Target, a glutaredoxin-like domain-containing protein from Actinomycetes: MNDQSGDSTAEASTAPATTAPVTVTLMVRRTCGSCARVREQISPVCAALGVRLEVVDVDAETALAVEFGDRVPVVLVDDEEIACWEIDDEELEDAVRAARAARA

Starting binder, a nanobody (VHH): EVQVVESGGGLVQPGGSLRLSCAASGFPPDVIVISTAWYRQAPGNQHERVAIIILQTMRHYPDSVKGRFTISRDNAKNTGYLQMNSLKSEDTAVYYCARLVQLAEDLPTYDYWGQGTQVTVSS

Here is the predicted structure of the unmutated complex.
């Protein structure tokens, strides 16, 4: 699963384009109280699914603040917005499974 | 230690193409790369941002290069790319890669810059 050692089986001419795992991104803001609640809710879901959770401060980049800042927390799976403000665990699980299927 | 290194510059004729690479190393394993951007500077001019990719897919370009330049990233290699097509003499500059990262969730973001790679478009 970890790609650090994957180069030992050097790719053939038609090898897959990517082996990157699915990433869940939670867009947050420091002043957002509900962001902490959603982070705590989805952290164990991401761990159980074996996916990376990246918690990103929208104020780090102006384009993120413009797009997401008024709607935090926002949940993305591979940069696709799945939900804002709230998400059910099943909703997140389904989105991750769908993203994995699309990569396969 | 954290390093950002550009490569792929050189001399090319007008209408030609080059692909620049931006390799990063020394980041902790849980780093979040928020954006990768390419800037250029010709002598006597200010830095101009010519491309940025935010997260995985959000790309922006100024009108001067739109349609000719494409930014991409390869997370497995921790490398960003700038594909430059239909090059013009006006594109002659030193090109710099900058990476905006979040080293840990509770830390501020940091910009890391490479030393630049020269692109010369001349007949």
């Amino acid at each position: 699963m970890n790609d650090q050692s994957g180069d030992s089986t050097a790719e053939a001419s038609t090898a897959p384009a990517t082996t990157a795992p699915v990433t869940v991104t939670l867009m947050v803001r420091r002043t957002c109280g509900s962001c902490a609640r959603v982070r705590e809710q989805i952290s164990p879901v991401c761990a159980a699914l074996g996916v990376r959770l990246e918690v990103v401060d929208v104020d780090a980049e102006t384009a993120l603040a413009v797009e997401f800042g008024d709607r935090v927390p926002v949940v993305l799976v591979d940069d696709e917005e799945i939900a804002c403000w709230e998400i059910d665990d099943e909703e997140l699980e389904d989105a991750v499974r769908a993203a994995r299927a699309a990569r396969a | 230690e954290v390093q950002v290194v550009e490569s792929g510059g050189g001399l090319v004729q007008p209408g030609g193409s080059l692909r620049l690479s931006c390799a990063a190393s020394g980041f902790p394993p849980d780093v979040i790369v928020i954006s990768t951007a390419w800037y250029r500077q010709a002598p006597g001019n200010q830095h101009e941002r010519v491309a940025i990719i935010i997260l995985q897919t959000m790309r922006h370009y100024p009108d001067s290069v739109k349609g000719r330049f494409t930014i991409s990233r390869d997370n497995a290699k921790n490398t960003g790319y700038l594909q430059m097509n239909s090059l013009k003499s006006e594109d002659t500059a030193v090109y710099y890669c900058a990476r905006l990262v979040q080293l840990a969730e509770d830390l501020p973001t940091y910009d890391y810059w490479g030393q630049g790679t020269q692109v010369t478009v001349s007949s």

The site combines β-strand residues of the target, including R52 and E54 to D57, with helical positions R39, A60 and L64 and loop residues E61 and D79. Numbering runs sequentially along each chain and follows no antibody scheme.

In the binder's CDR1, the backbones of D30 and V31 hydrogen-bond to target R52, while I32 and I34 rest against target E54 and A60, respectively. CDR2 covers target L64 with I54 and L55, and engages target D79 through Q56 and T57. In CDR3, Q102 hydrogen-bonds to the backbone of target V55 and D57, E105 pairs with target R39, and T109 lies against target A60. All structures and binding outcomes here come from computed models of the complex, not from measurements.

## Variant 1: T57->V

The CDR2 mutation T57->V reduces predicted binding. Threonine hydrogen-bonds to target D79 through both backbone and side chain. Valine, similar in shape but without the hydroxyl, only packs against target D79 and F68. Binder Q56 also loses its hydrogen bond to target D79, as does binder Q102 to target D57. New packing by binder L55 and M58 apparently cannot make up for these polar contacts.

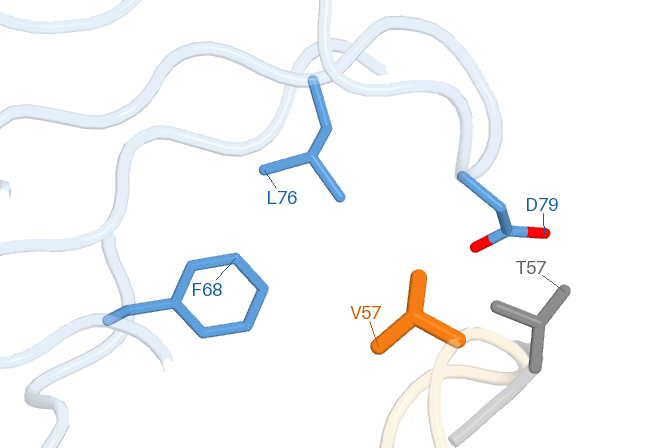
T57->V near target F68, L76 and D79, with the old binder overlaid on the new pose, the old side chain in gray, the new in orange and target residues in blue. These views use one predicted model apiece and draw its polar contacts as dashes; the discussion ignores those that don't recur across predictions.

## Variant 2: Q56->M

Predicted affinity is lower with Q56->M in CDR2. Methionine retains glutamine's packing and backbone hydrogen bond with target D79, so the contacts do not explain the decline. One possibility is that a nonpolar side chain is a poorer neighbor for a carboxylate than an amide is.

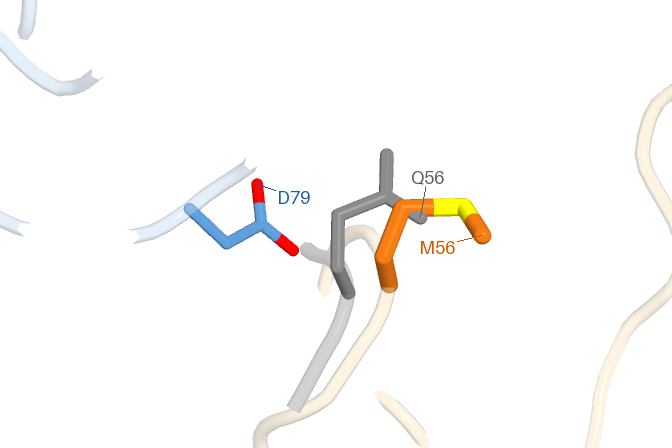
Q56->M beside target D79.

## Variant 3: I32->K + E105->V

Combining I32->K in CDR1 with E105->V in CDR3 sharply reduces predicted binding. In the current lead, still the starting design, I32 lies against target E54, while E105 touches target V55 and forms a salt bridge with target R39. The variant cannot be placed reliably on the target, so its contacts are unknown. Lysine near a glutamate looks attractive on paper, but its effect cannot be separated from that of the valine.

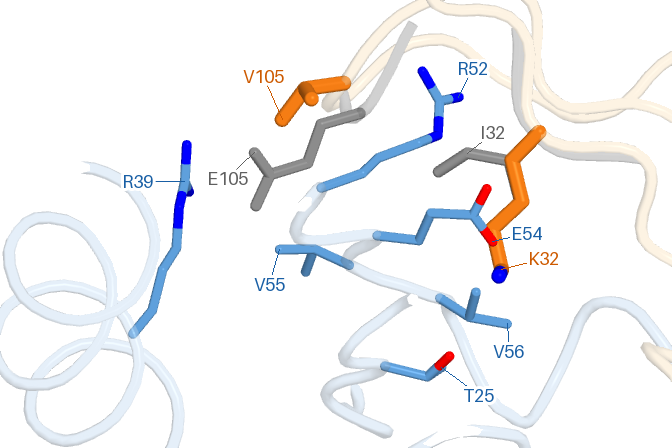
I32->K + E105->V overlaid on the earlier pose, near target R39, R52, E54 and V55.

## Variant 4: L55->W

With L55->W in CDR2, predicted affinity is much lower. The original leucine makes a hydrophobic contact with target L64, whereas the tryptophan variant has no dependable binding mode. Both side chains are hydrophobic, which suggests that the large, rigid indole is the wrong size or shape for this space.

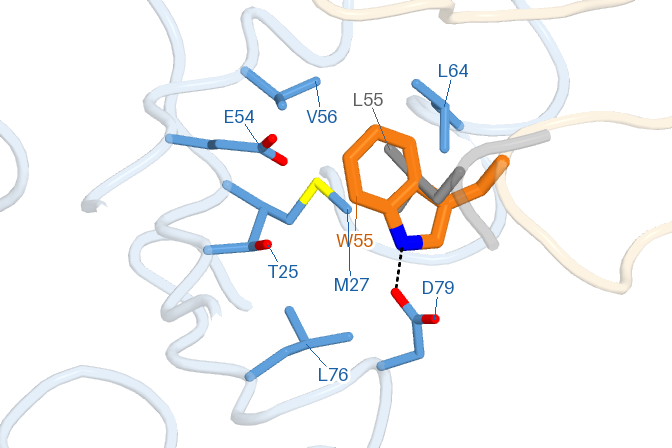
L55->W among target residues including M27, V56, L64 and L76.

## Variant 5: M58->L + T109->N

M58->L in CDR2 plus T109->N in CDR3 causes a large drop in predicted binding. In the current lead, M58 only grazes target L64, and T109 sits against target A60. The modelled complex is too uncertain to show what replaces these contacts, and either mutation, or both, could be responsible.

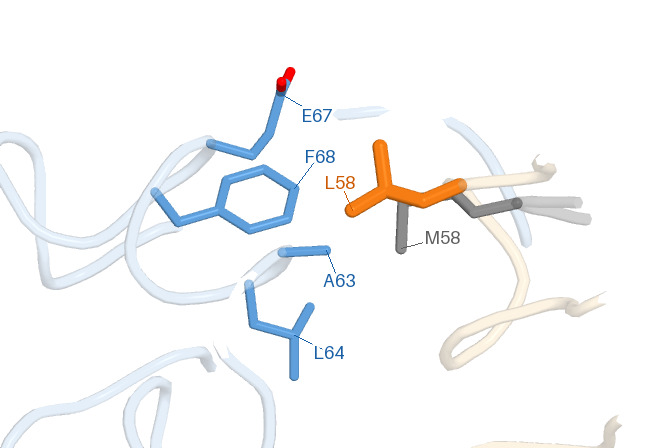
M58->L near target A63, L64, E67 and F68.

## Variant 6: E105->M

The CDR3 mutation E105->M leaves predicted binding essentially unchanged. Methionine gives up the salt bridge to target R39 but still lies along target R39 and V55. Meanwhile binder D106 forms its own salt bridge with that arginine. The charge at position 105 thus seems dispensable when packing is preserved and a neighbor can compensate. The mutation is not carried forward.

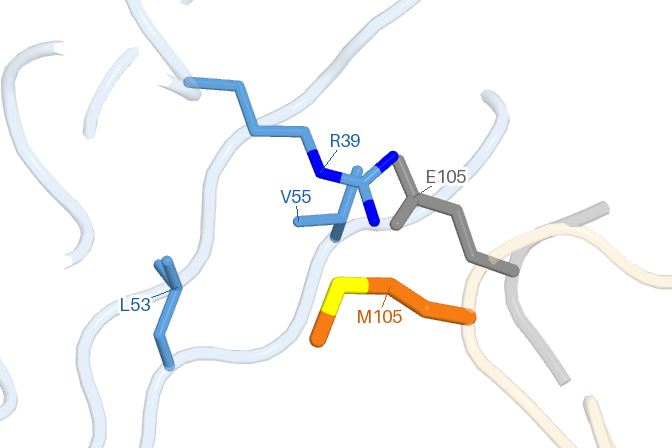
E105->M with target R39, L53 and V55.

## Variant 7: I54->L

Predicted affinity is about the same after I54->L in CDR2. Leucine keeps the contacts with target E61 and L64 and adds target A63. Elsewhere, binder R49 forms a salt bridge with target E61 and binder M58 reaches target F68, but binder L55 parts from target L64. The gains and the loss appear to balance, and the current lead keeps isoleucine.

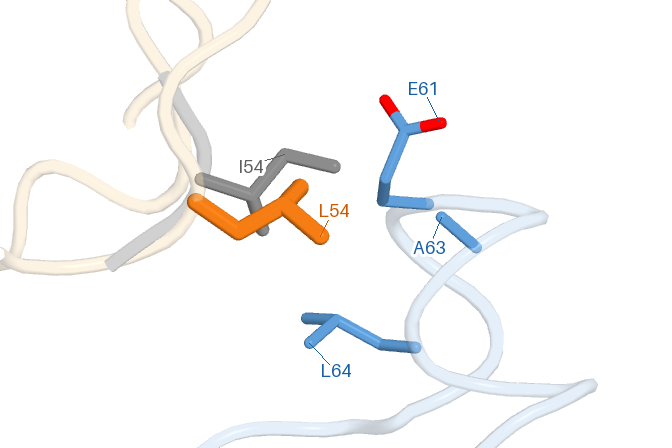
I54->L beside target E61, A63 and L64.

## Variant 8: T109->L

T109->L in CDR3 lowers predicted affinity. Leucine contacts target A60 as threonine does, and target E61 gains a hydrogen bond from binder S35 and packing from binder L100. However, binder Q102 loses its hydrogen bond to the backbone of target D57. The larger side chain may shift CDR3 enough to loosen its hold on the strand.

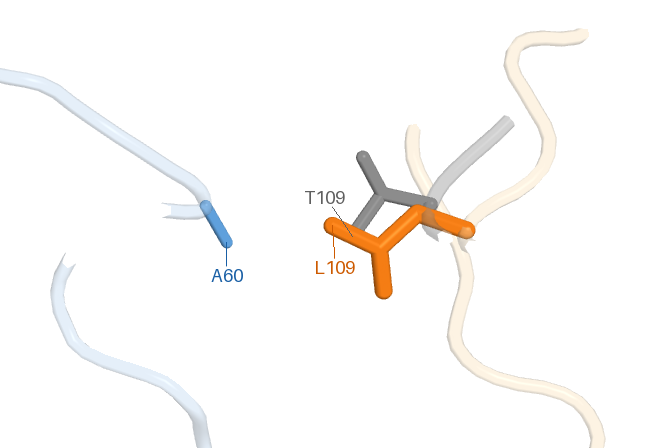
T109->L next to target A60.

## Variant 9: T109->M

At the same position, T109->M greatly reduces predicted binding. Threonine's contact with target A60 gives way to a complex with no well-defined arrangement. Taken with the leucine result, this suggests that the position has little tolerance for a long hydrophobic side chain, even a flexible one.

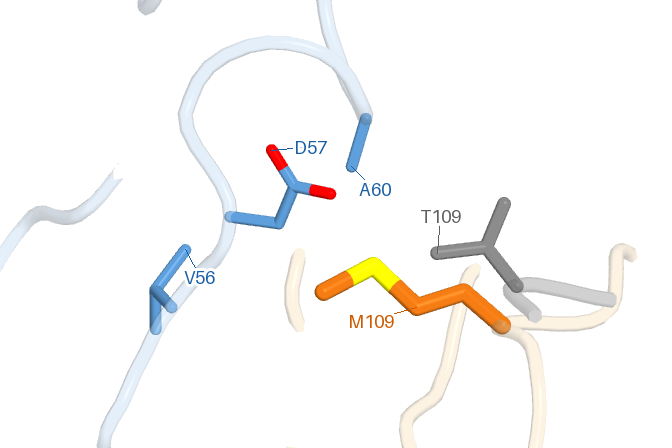
T109->M overlaid on the earlier pose, with target V56, D57 and A60.

## Variant 10: M58->V

Predicted affinity is far lower for M58->V in CDR2. Methionine only brushes target L64, yet the valine variant cannot be docked with confidence. So light a contact does not account for the loss. Branching close to the backbone might alter the shape of CDR2, although the models do not establish this.

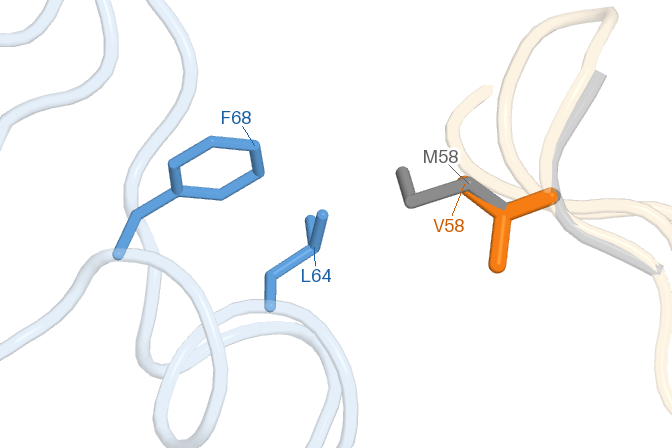
M58->V overlaid on the earlier pose, near target L64 and F68.

## Variant 11: T109->S

T109->S improves predicted binding, and this variant becomes the current lead. Where threonine packs against target A60, serine makes only a glancing contact, and no new interaction explains the gain. A small side chain may let CDR3 settle more comfortably, an inference consistent with the losses for leucine, methionine and the pair containing asparagine.

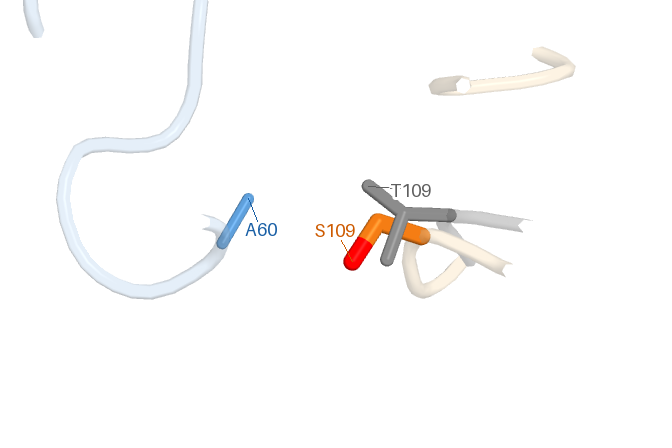
T109->S next to target A60.

## Variant 12: P108->E

Adding P108->E in CDR3 gives higher predicted affinity. Proline scarcely reaches target R30, a loop residue, whereas glutamate forms a salt bridge with it. Binder L107 also comes to rest against target R30, V55 and D57, while binder E105 leaves target V55. The charge pair probably helps, and removing the proline ring may free the loop to repack. The current lead now carries T109->S + P108->E.

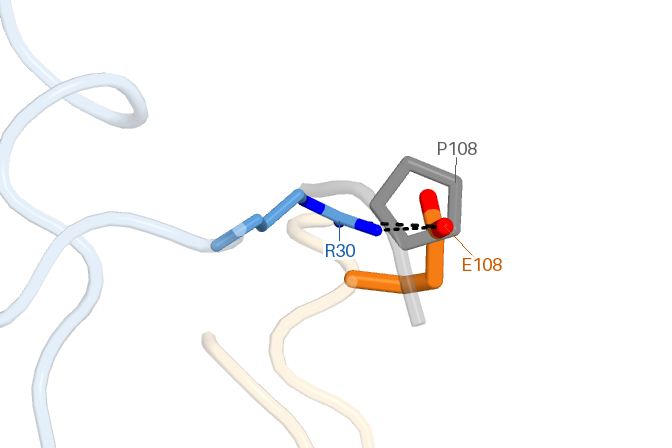
P108->E beside target R30.

## Variant 13: I34->M

Predicted binding is reduced by I34->M in CDR1. In the current lead, isoleucine packs against target V56, and methionine does the same, so the contacts offer no clear cause. The compact, branched isoleucine may fit this surface better, or lose less freedom on binding.

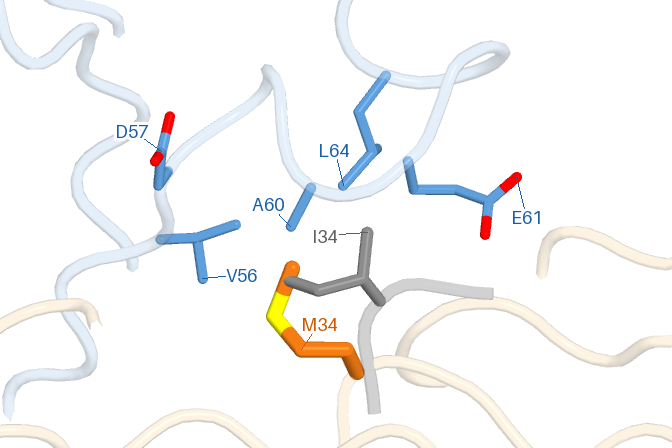
I34->M among target V56, D57, A60, E61 and L64.

## Variant 14: P29->F + I32->Q

The CDR1 pair P29->F + I32->Q lowers predicted affinity. Proline's faint contact with target R52 disappears, and phenylalanine finds no stable partner. Glutamine keeps isoleucine's contact with target E54 and adds a hydrogen bond to the backbone of target V55. Binder Q102 loses its own bond to that backbone, although it gains packing against target D57, and binder L107 leaves target R30. The glutamines may compete for the strand, but neither mutation is tested alone.

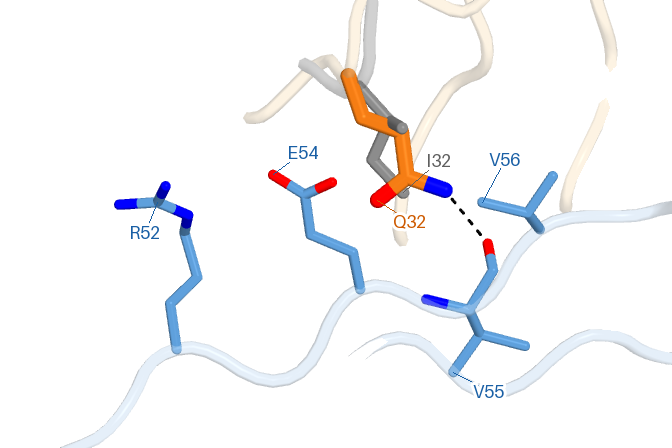
I32->Q with target R52, E54, V55 and V56.

## Variant 15: P29->S + Q56->R

Predicted binding improves with P29->S in CDR1 plus Q56->R in CDR2, and both join the current lead. Serine loses proline's marginal contact with target R52 and makes no lasting one of its own. Arginine stays against target D79, reaches target T23, and forms salt bridges with target E54 and D79.

The hydrogen bonds from binder positions 56 and 57 to target D79 are lost, as is the packing of binder L107 against target R30. Binder I32 and M58 gain contacts with target V56 and A63, respectively. A positive charge between acidic side chains is the likeliest source of the improvement, though serine could contribute through loop shape.

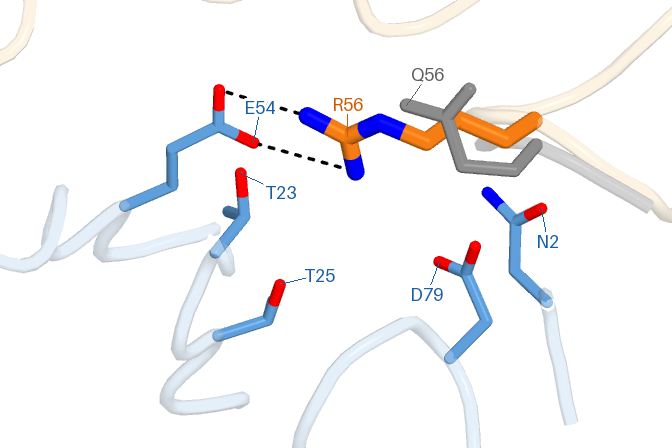
Q56->R near target T23, T25, E54 and D79.

## Variant 16: D106->Y

D106->Y in CDR3 makes no appreciable difference to predicted affinity. Aspartate only skims target R30, and tyrosine has no persistent contact with the target. Binder R56 gains a backbone hydrogen bond to target D79 and binder L107 regains packing against target R30, while binder M58 loses target A63. Position 106 appears peripheral in this setting, and the mutation is not kept.

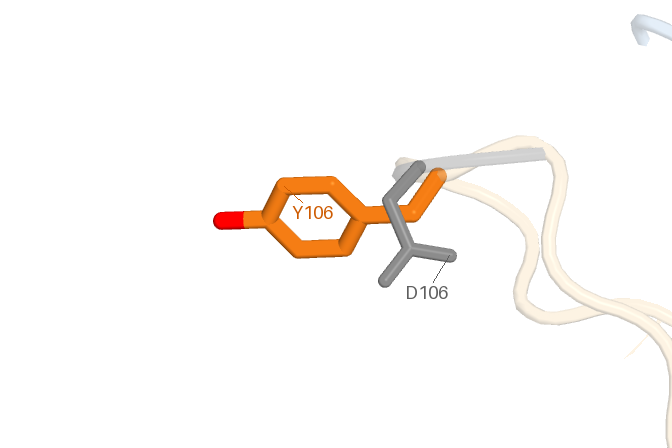
D106->Y, with no target residue close enough to be drawn.

## The final design and its interface

The best design is variant 15, which carries P29->S + Q56->R + P108->E + T109->S. Its predicted binding is greatly improved over the start, and its interface is modelled with confidence.

Final sequence: EVQVVESGGGLVQPGGSLRLSCAASGFPSDVIVISTAWYRQAPGNQHERVAIIILRTMRHYPDSVKGRFTISRDNAKNTGYLQMNSLKSEDTAVYYCARLVQLAEDLESYDYWGQGTQVTVSS

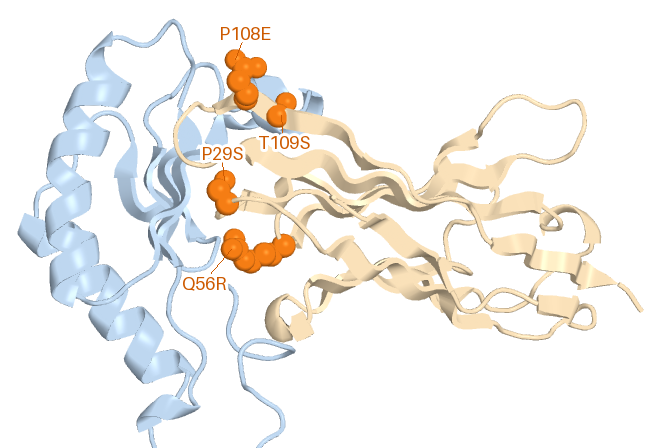
The whole final complex, with the target in pale blue, the binder in pale orange and the side chains that differ from the start as orange spheres.

The predictions favor a binder that combines aliphatic packing with complementary charges. Binder I32, I34, I54 and L55 cover a surface that includes target M27, V56, A60 and L64, and medium-sized, branched side chains suit it. Glutamine at binder position 102 supplies hydrogen bonds to the backbone of target V55 and D57, with binder L107 packed alongside. Arginine at binder position 56 matches target E54 and D79, while glutamate at 108 matches target R30. The backbones of binder V31, A104 and L107 add hydrogen bonds to target R52, R39 and R30, respectively.

Elsewhere on the binder, the models prefer a small serine at 109, threonine at 57 and methionine at 58, and they tolerate leucine at 54, methionine at 105 and tyrosine at 106. They argue against tryptophan at 55, long hydrophobic side chains at 109, methionine at 34 or 56, and valine at 57 or 58. Polar replacements at 32 also warrant caution, although they appear only in paired mutations.